# Nanobody mutations against a Fic family toxin

A glutamate stood out among the mostly nonpolar residues of this binding site, carrying a negative charge beside a helical surface rich in alanine, valine and leucine. The target was the toxin component of a Fic family toxin-antitoxin system from Streptomycetaceae, possibly a single domain of it, and the binder was a 116-residue nanobody. All structures and effects on binding were computed rather than measured, and they may be mistaken.

Target sequence: MDPHIDVSWILQVAELAGAGDPAPDDYGVPVAACARHRAELLEQPVYDGPYTRAAALVHTLGRCRWLEHSNLAVAAATGVMYLEASGITVKPAHEHATALRDLLLTPACTARDIASLLRTWPTT

Starting nanobody: EVQLVESGGGLVQPGRSLTLSCAASGFTIDDYILGWYRQAPGKQRELVAAIFADFTSYADSVKGRFTISRDNAKNSIYLQMNSLRPEDTALYYCAAINVARNLHYWGQGTQVTVSS

In silico complex, binder last:
Amino acid sequence: MDPHIDVSWILQVAELAGAGDPAPDDYGVPVAACARHRAELLEQPVYDGPYTRAAALVHTLGRCRWLEHSNLAVAAATGVMYLEASGITVKPAHEHATALRDLLLTPACTARDIASLLRTWPTT
Amino acid sequence: EVQLVESGGGLVQPGRSLTLSCAASGFTIDDYILGWYRQAPGKQRELVAAIFADFTSYADSVKGRFTISRDNAKNSIYLQMNSLRPEDTALYYCAAINVARNLHYWGQGTQVTVSS
Repeated sequence: MDPHIDVSWILQVAELAGAGDPAPDDYGVPVAACARHRAELLEQPVYDGPYTRAAALVHTLGRCRWLEHSNLAVAAATGVMYLEASGITVKPAHEHATALRDLLLTPACTARDIASLLRTWPTT
Repeated sequence: EVQLVESGGGLVQPGRSLTLSCAASGFTIDDYILGWYRQAPGKQRELVAAIFADFTSYADSVKGRFTISRDNAKNSIYLQMNSLRPEDTALYYCAAINVARNLHYWGQGTQVTVSS
């Protein structure tokens, strides 16, 4: 069974990846990210598998601004750390990080788009 | 044995530049949140720059003057410090943290002193 993370986990990531201690503006966003990635419909996971669950976290945290700054860094770090907790170690280079930033800034970005992108990241 | 070893600190005049280096051994930095912290005498330690997978963040006091970077091939983290001011005087530490594994690695620090 894939791991589920909580708000305290996301807040820890925010403290570490957000230099200058950006103030949270909306704690509802990390709560929603946690609820989303574990969501079930008719007793079936909506996000089935580590990449789709990571994408649900990244999509919510990266597109619903909740910190004064560093929202994208926190979203990316949360997604990668979730994959790590799921047994998947990704090693993104500069171009992978740039692609994720560009995708998150695209108006039509979906969690499925993010999952597809994360699957392309090198794991060795 | 896991180590982070900082270097490149020193005494410099205001307005000058320094580059700090942090060499990591015993682990690879690729999937860690990497940061530079500083602590001035009588002050709390503060995170001045962080990098994760080339996403960067900076404290307001150094934004536009400091640049964090990493080189995975050399397993190293860098801090380019430009337009240095006396208030940048501090002991500078690098850190590497993996939240998923609850691993927190710290260097011993390198002193930066900005004075006439």

Positions were numbered sequentially along each chain, not by an antibody scheme. Each candidate carried one mutation made on the best design so far and was compared with that design.

## S to E at position 57

Changing S to E at position 57, in CDR2, sharply decreased predicted affinity. The serine had hydrogen-bonded to the backbone of target A17 and A19 and rested against G18 and A19, where a helix gave way to a loop. The candidate could not be placed reliably on the target, so its contacts were unknown. A long, charged side chain that normally donates no hydrogen bond was probably a poor substitute for a small hydroxyl.

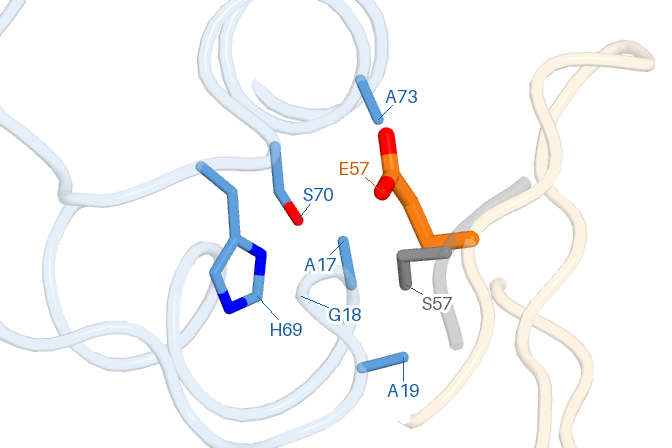
S to E at position 57 near target A17, G18 and A19, with the old side chain in gray, the new one in orange and target residues in blue. In every panel, a dashed line is a polar contact in that particular model; the text goes by what most predictions agree on, which may be fewer bonds.

## V to I at position 99

Predicted affinity increased with V to I at position 99, in CDR3. Valine had touched target W9, Q12, V13 and M81. Isoleucine kept W9, Q12 and V13 and reached L16 in place of M81, while binder S57 stopped packing against target A19. The extra carbon plausibly filled this largely hydrophobic patch more fully, and the candidate became the best design so far.

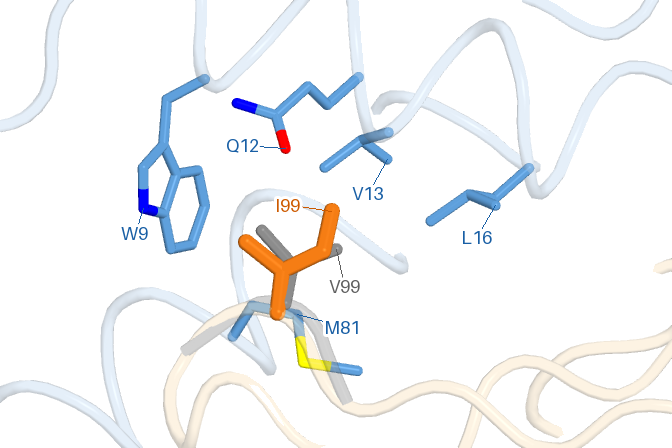
V to I at position 99, with target W9, Q12, V13, L16 and M81.

## S to T at position 57

The mutation S to T at position 57 brought a large decrease in predicted affinity. Threonine kept the hydrogen bond to the backbone of target A17 and lay against G18 and A19, but it lost the bond to A19. Farther away, binder D30 left target K91, and binder R70 lost its bond to the backbone of target P92. Even an added methyl group may have been enough to misalign the hydroxyl and shift the binder.

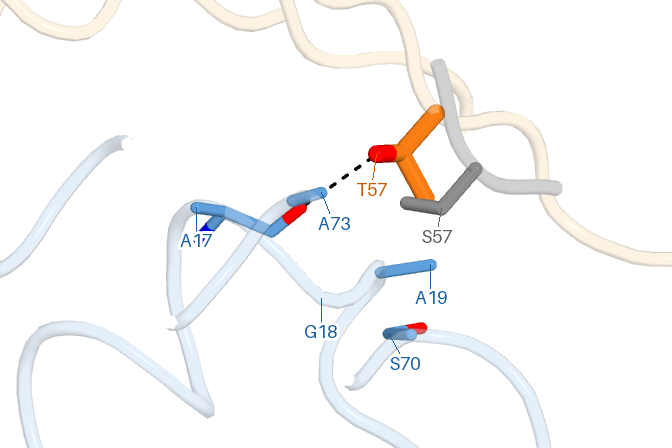
S to T at position 57, beside target A17, G18 and A19.

## D to N at position 31

With D to N at position 31, in CDR1, predicted affinity increased. Aspartate had held a negative charge close to the target's glutamate, E84, whereas asparagine formed a hydrogen bond with it. The amide has nearly the same shape as the carboxylate, so the gain probably came from turning a repulsion into an attraction with little change in fit. N31 was carried forward with I99.

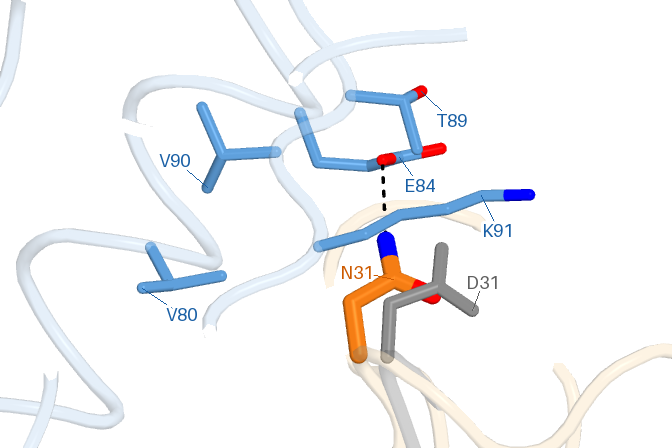
D to N at position 31, with target E84, V90 and K91.

## A to K at position 100

Predicted affinity decreased steeply for A to K at position 100, in CDR3. Alanine had sat against target M81, E84 and A85, and the lysine candidate yielded no trustworthy model of the complex. Although lysine could in principle pair with E84, the space occupied by a methyl group may have been too small for it.

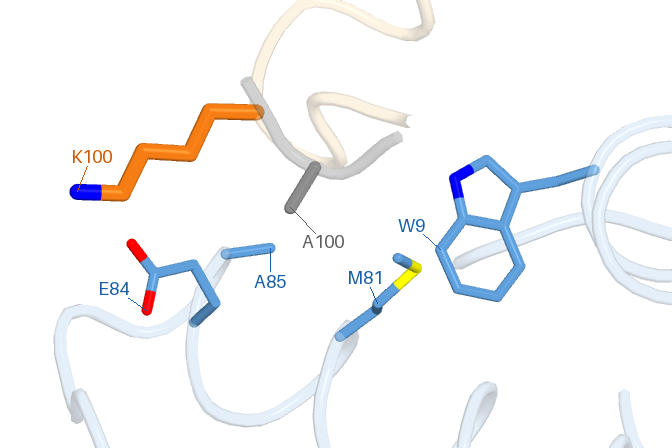
A to K at position 100, with target W9, M81, E84 and A85.

## S to L at position 57

A large decrease in predicted affinity followed S to L at position 57. The binder's placement was too uncertain to assign new contacts. Leucine has no hydroxyl to reproduce serine's bonds to the backbone of target A17 and A19, and its bulk may also have crowded the loop.

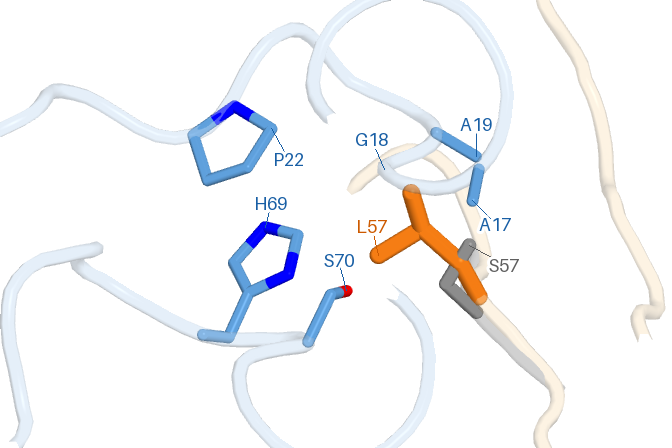
S to L at position 57, laid onto the earlier design's pose, near target A17, G18, A19 and S70.

## N to K at position 98

The candidate with N to K at position 98, in CDR3, showed greatly decreased predicted affinity. Asparagine had leaned on target M81, while lysine instead lay against E84 and formed a salt bridge with it. Binder N31 lost its bond to target E84 and bonded to the backbone of V90, and binder D30 and R70 lost their contacts with target K91 and P92. The salt bridge apparently did not repay the interactions it displaced.

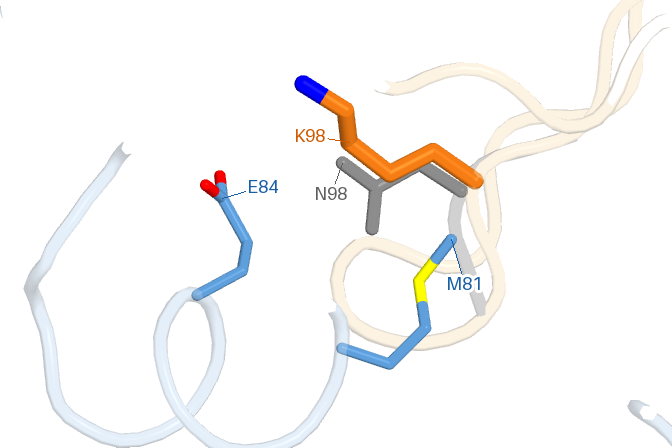
N to K at position 98, with target M81 and E84.

## N to D at position 98

Mutating N to D at position 98 also decreased predicted affinity by a wide margin. The contact with target M81 gave way to a negative charge near E84, a likely source of repulsion. Binder N31 again switched from target E84 to the V90 backbone, and binder R70 lost its bond to target P92. Charges of either sign at this position had thus disturbed the same neighboring bond to E84.

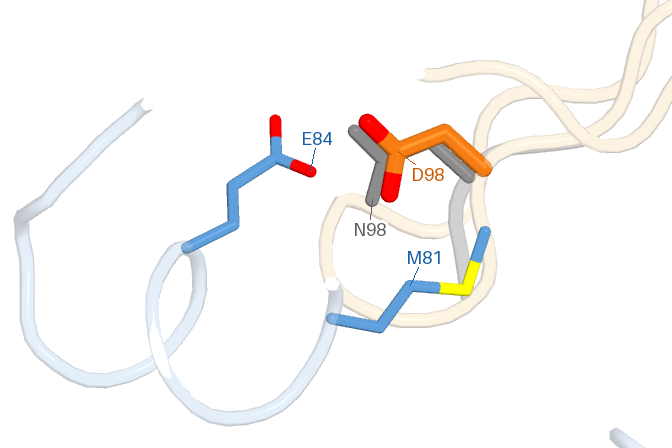
N to D at position 98, beside target M81 and E84.

## A to I at position 53

An increase in predicted affinity came with A to I at position 53, in CDR2. Alanine had reached only target P92, but isoleucine extended to A93, A97 and W121 as well, suggesting that it filled unused hydrophobic space.

The rest of the interface adjusted. Binder N31 added a bond to the backbone of target V90, binder S57 regained its packing against target A19, and binder A100 met target W9. In exchange, binder L47 and R70 lost their hydrogen bonds to the backbone of target G20 and P92, and binder F55 left target L100. I53 joined N31 and I99 in the best design so far.

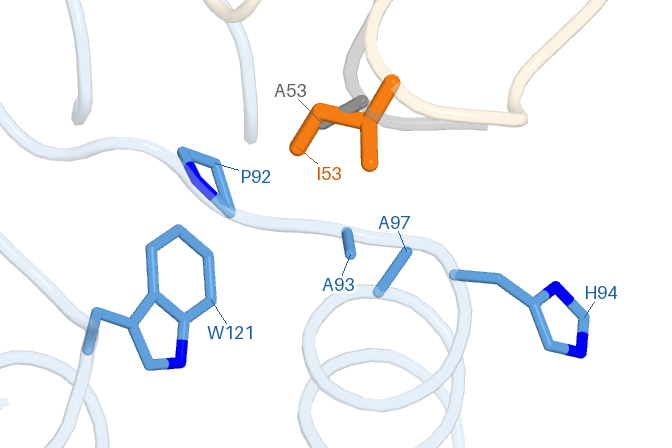
A to I at position 53, with target P92, A93, A97 and W121.

## I to F at position 33

Predicted affinity was essentially unchanged by I to F at position 33, in CDR1. Phenylalanine kept isoleucine's contacts with target L16, A17, A77 and M81 and added V13. Binder N98 settled against target M81, but binder F52 lost target A76 and binder A100 lost target W9. The patch seemed to accept a larger hydrophobic group, with gains and losses roughly cancelling. I33 was retained.

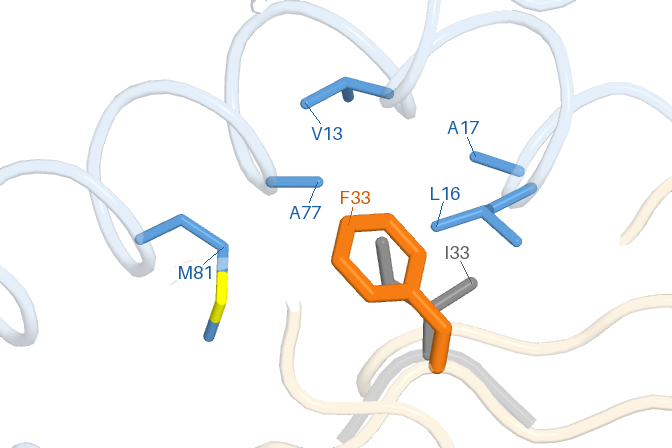
I to F at position 33, among target V13, L16, A17, A77 and M81.

## I to T at position 97

The mutation I to T at position 97, in CDR3, left predicted affinity about level. Both side chains touched target L16, although binder A100 lost its contact with target W9. Threonine's branched shape and methyl group may have sufficed for this modest role. The best design so far kept I97.

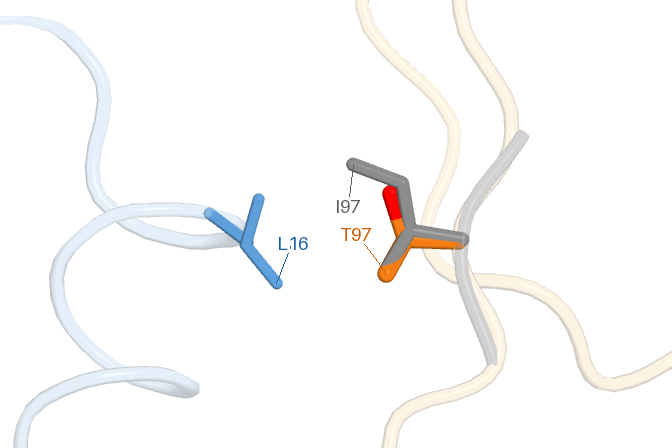
I to T at position 97, next to target L16.

## N to Y at position 98

For N to Y at position 98, predicted affinity decreased. By this stage asparagine only grazed target M81 and E84, whereas tyrosine pressed against both and hydrogen-bonded to E84. Binder L47 also regained its backbone bond with target G20. However, binder I53, S57 and A100 lost packing against target W121, A19 and W9, respectively. As with lysine, closer engagement here seemed to come at the expense of the fit elsewhere.

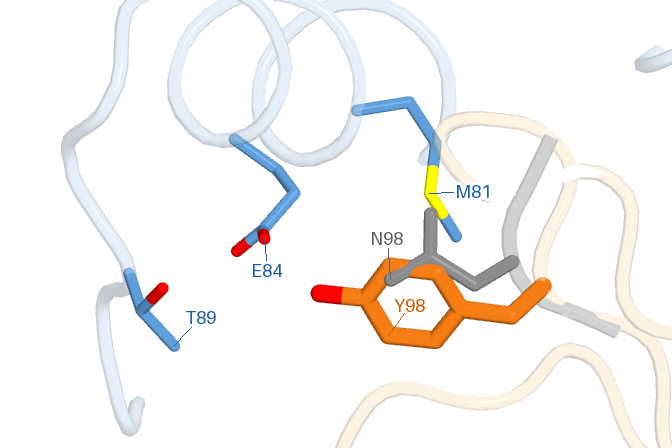
N to Y at position 98, with target M81, E84 and T89.

## I to D at position 99

Changing I to D at position 99 decreased predicted affinity. Isoleucine had covered target W9, Q12 and V13, while aspartate made only glancing contact with W9 and M81. Binder N31 lost its bond to target E84, and binder L47 and A100 lost contact with target L16 and A85. A carboxylate is costly to remove from water, which probably made it a poor match for a patch where valine and isoleucine had both packed.

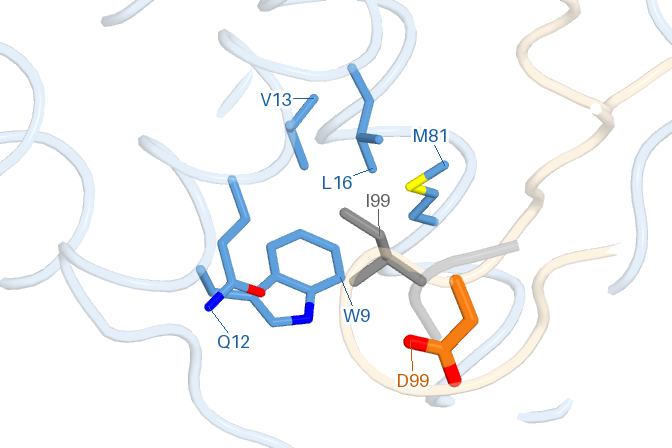
I to D at position 99, with target W9, Q12, V13 and M81.

## I to T at position 33

Predicted affinity decreased greatly with I to T at position 33. Threonine still touched target L16 and A17 but no longer reached A77 and M81. Binder N98 gained contact with target M81, while binder S57 and A100 lost packing against target A19 and W9. Together with the tolerated phenylalanine, this suggested that position 33 needed enough nonpolar bulk to span both helical segments.

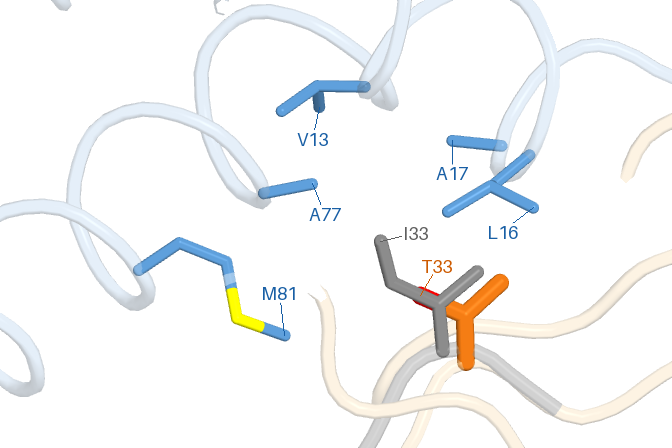
I to T at position 33, with target L16, A17, A77 and M81.

## S to R at position 57

The candidate carrying S to R at position 57 had decreased predicted affinity. Arginine lay along target G18 and A19 and reached H69 and S70, but it lacked serine's hydrogen bonds to the backbone. Binder I33, L47 and I53 also lost target A77, L16 and W121, respectively. The penalty was milder than for the other mutations here, so size alone could not explain the series. Arginine's new contacts may have partly compensated for the missing bonds.

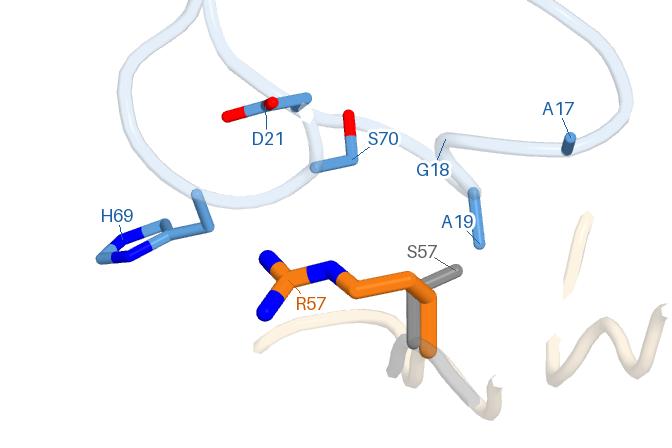
S to R at position 57, with target G18, A19, H69 and S70.

## A to I at position 50

With A to I at position 50, in CDR2, predicted affinity decreased sharply. Isoleucine touched only target A17, as alanine had. Binder S57 traded its bond to the backbone of target A17 for one to S70, and binder I33 and L47 lost target A77 and L16. Unlike at position 53, the extra bulk found no new partners, and it probably pushed its neighbors out of place.

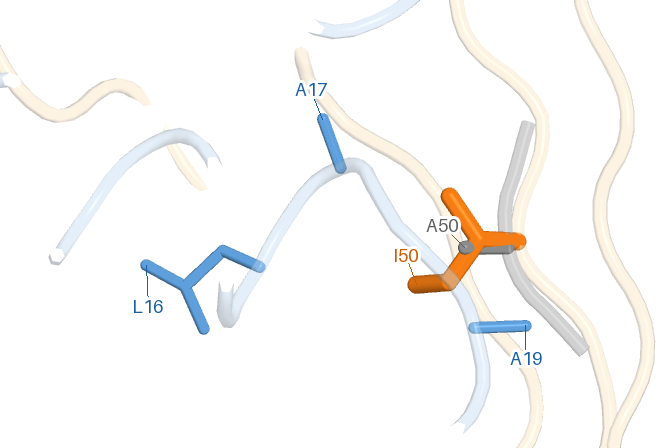
A to I at position 50, near target L16, A17 and A19.

## The final design

The best design overall combined D to N at position 31, A to I at position 53 and V to I at position 99. Its predicted affinity was greatly increased over the start, and its interface was modelled with confidence.

Final nanobody: EVQLVESGGGLVQPGRSLTLSCAASGFTIDNYILGWYRQAPGKQRELVAAIFIDFTSYADSVKGRFTISRDNAKNSIYLQMNSLRPEDTALYYCAAINIARNLHYWGQGTQVTVSS

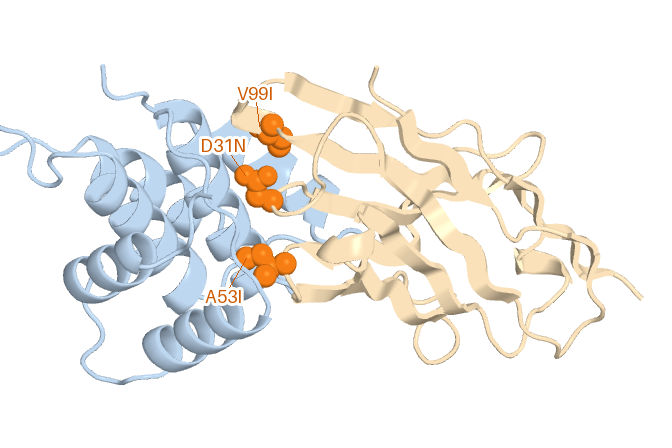
The whole final complex, with the target in pale blue, the binder in pale orange and the side chains that differ from the start as orange spheres.

## What this target wanted from a binder

The predictions favored substantial hydrophobic side chains at binder positions 33, 53 and 99. Isoleucine or phenylalanine at 33 spanned target L16, A17, A77 and M81, isoleucine at 53 reached from target P92 to W121, and isoleucine at 99 covered target W9, Q12 and V13. Position 97 accepted either isoleucine or threonine. Binder F52 and F55 supplied aromatic packing around target A76, binder D54 bonded to target H94, and binder R101 formed a salt bridge with target E84, although none of these was tested by mutation.

Elsewhere the predictions favored small or neutral residues: serine at 57 to bond with the target backbone, alanine at 50 and 100, and asparagine at 31 and 98 near target E84. They disfavored acidic side chains at 31, 98 and 99, a small polar residue at 33, the bulkier replacements tried at 50, 57 and 98, and lysine at 98 or 100, despite the opposite charge nearby.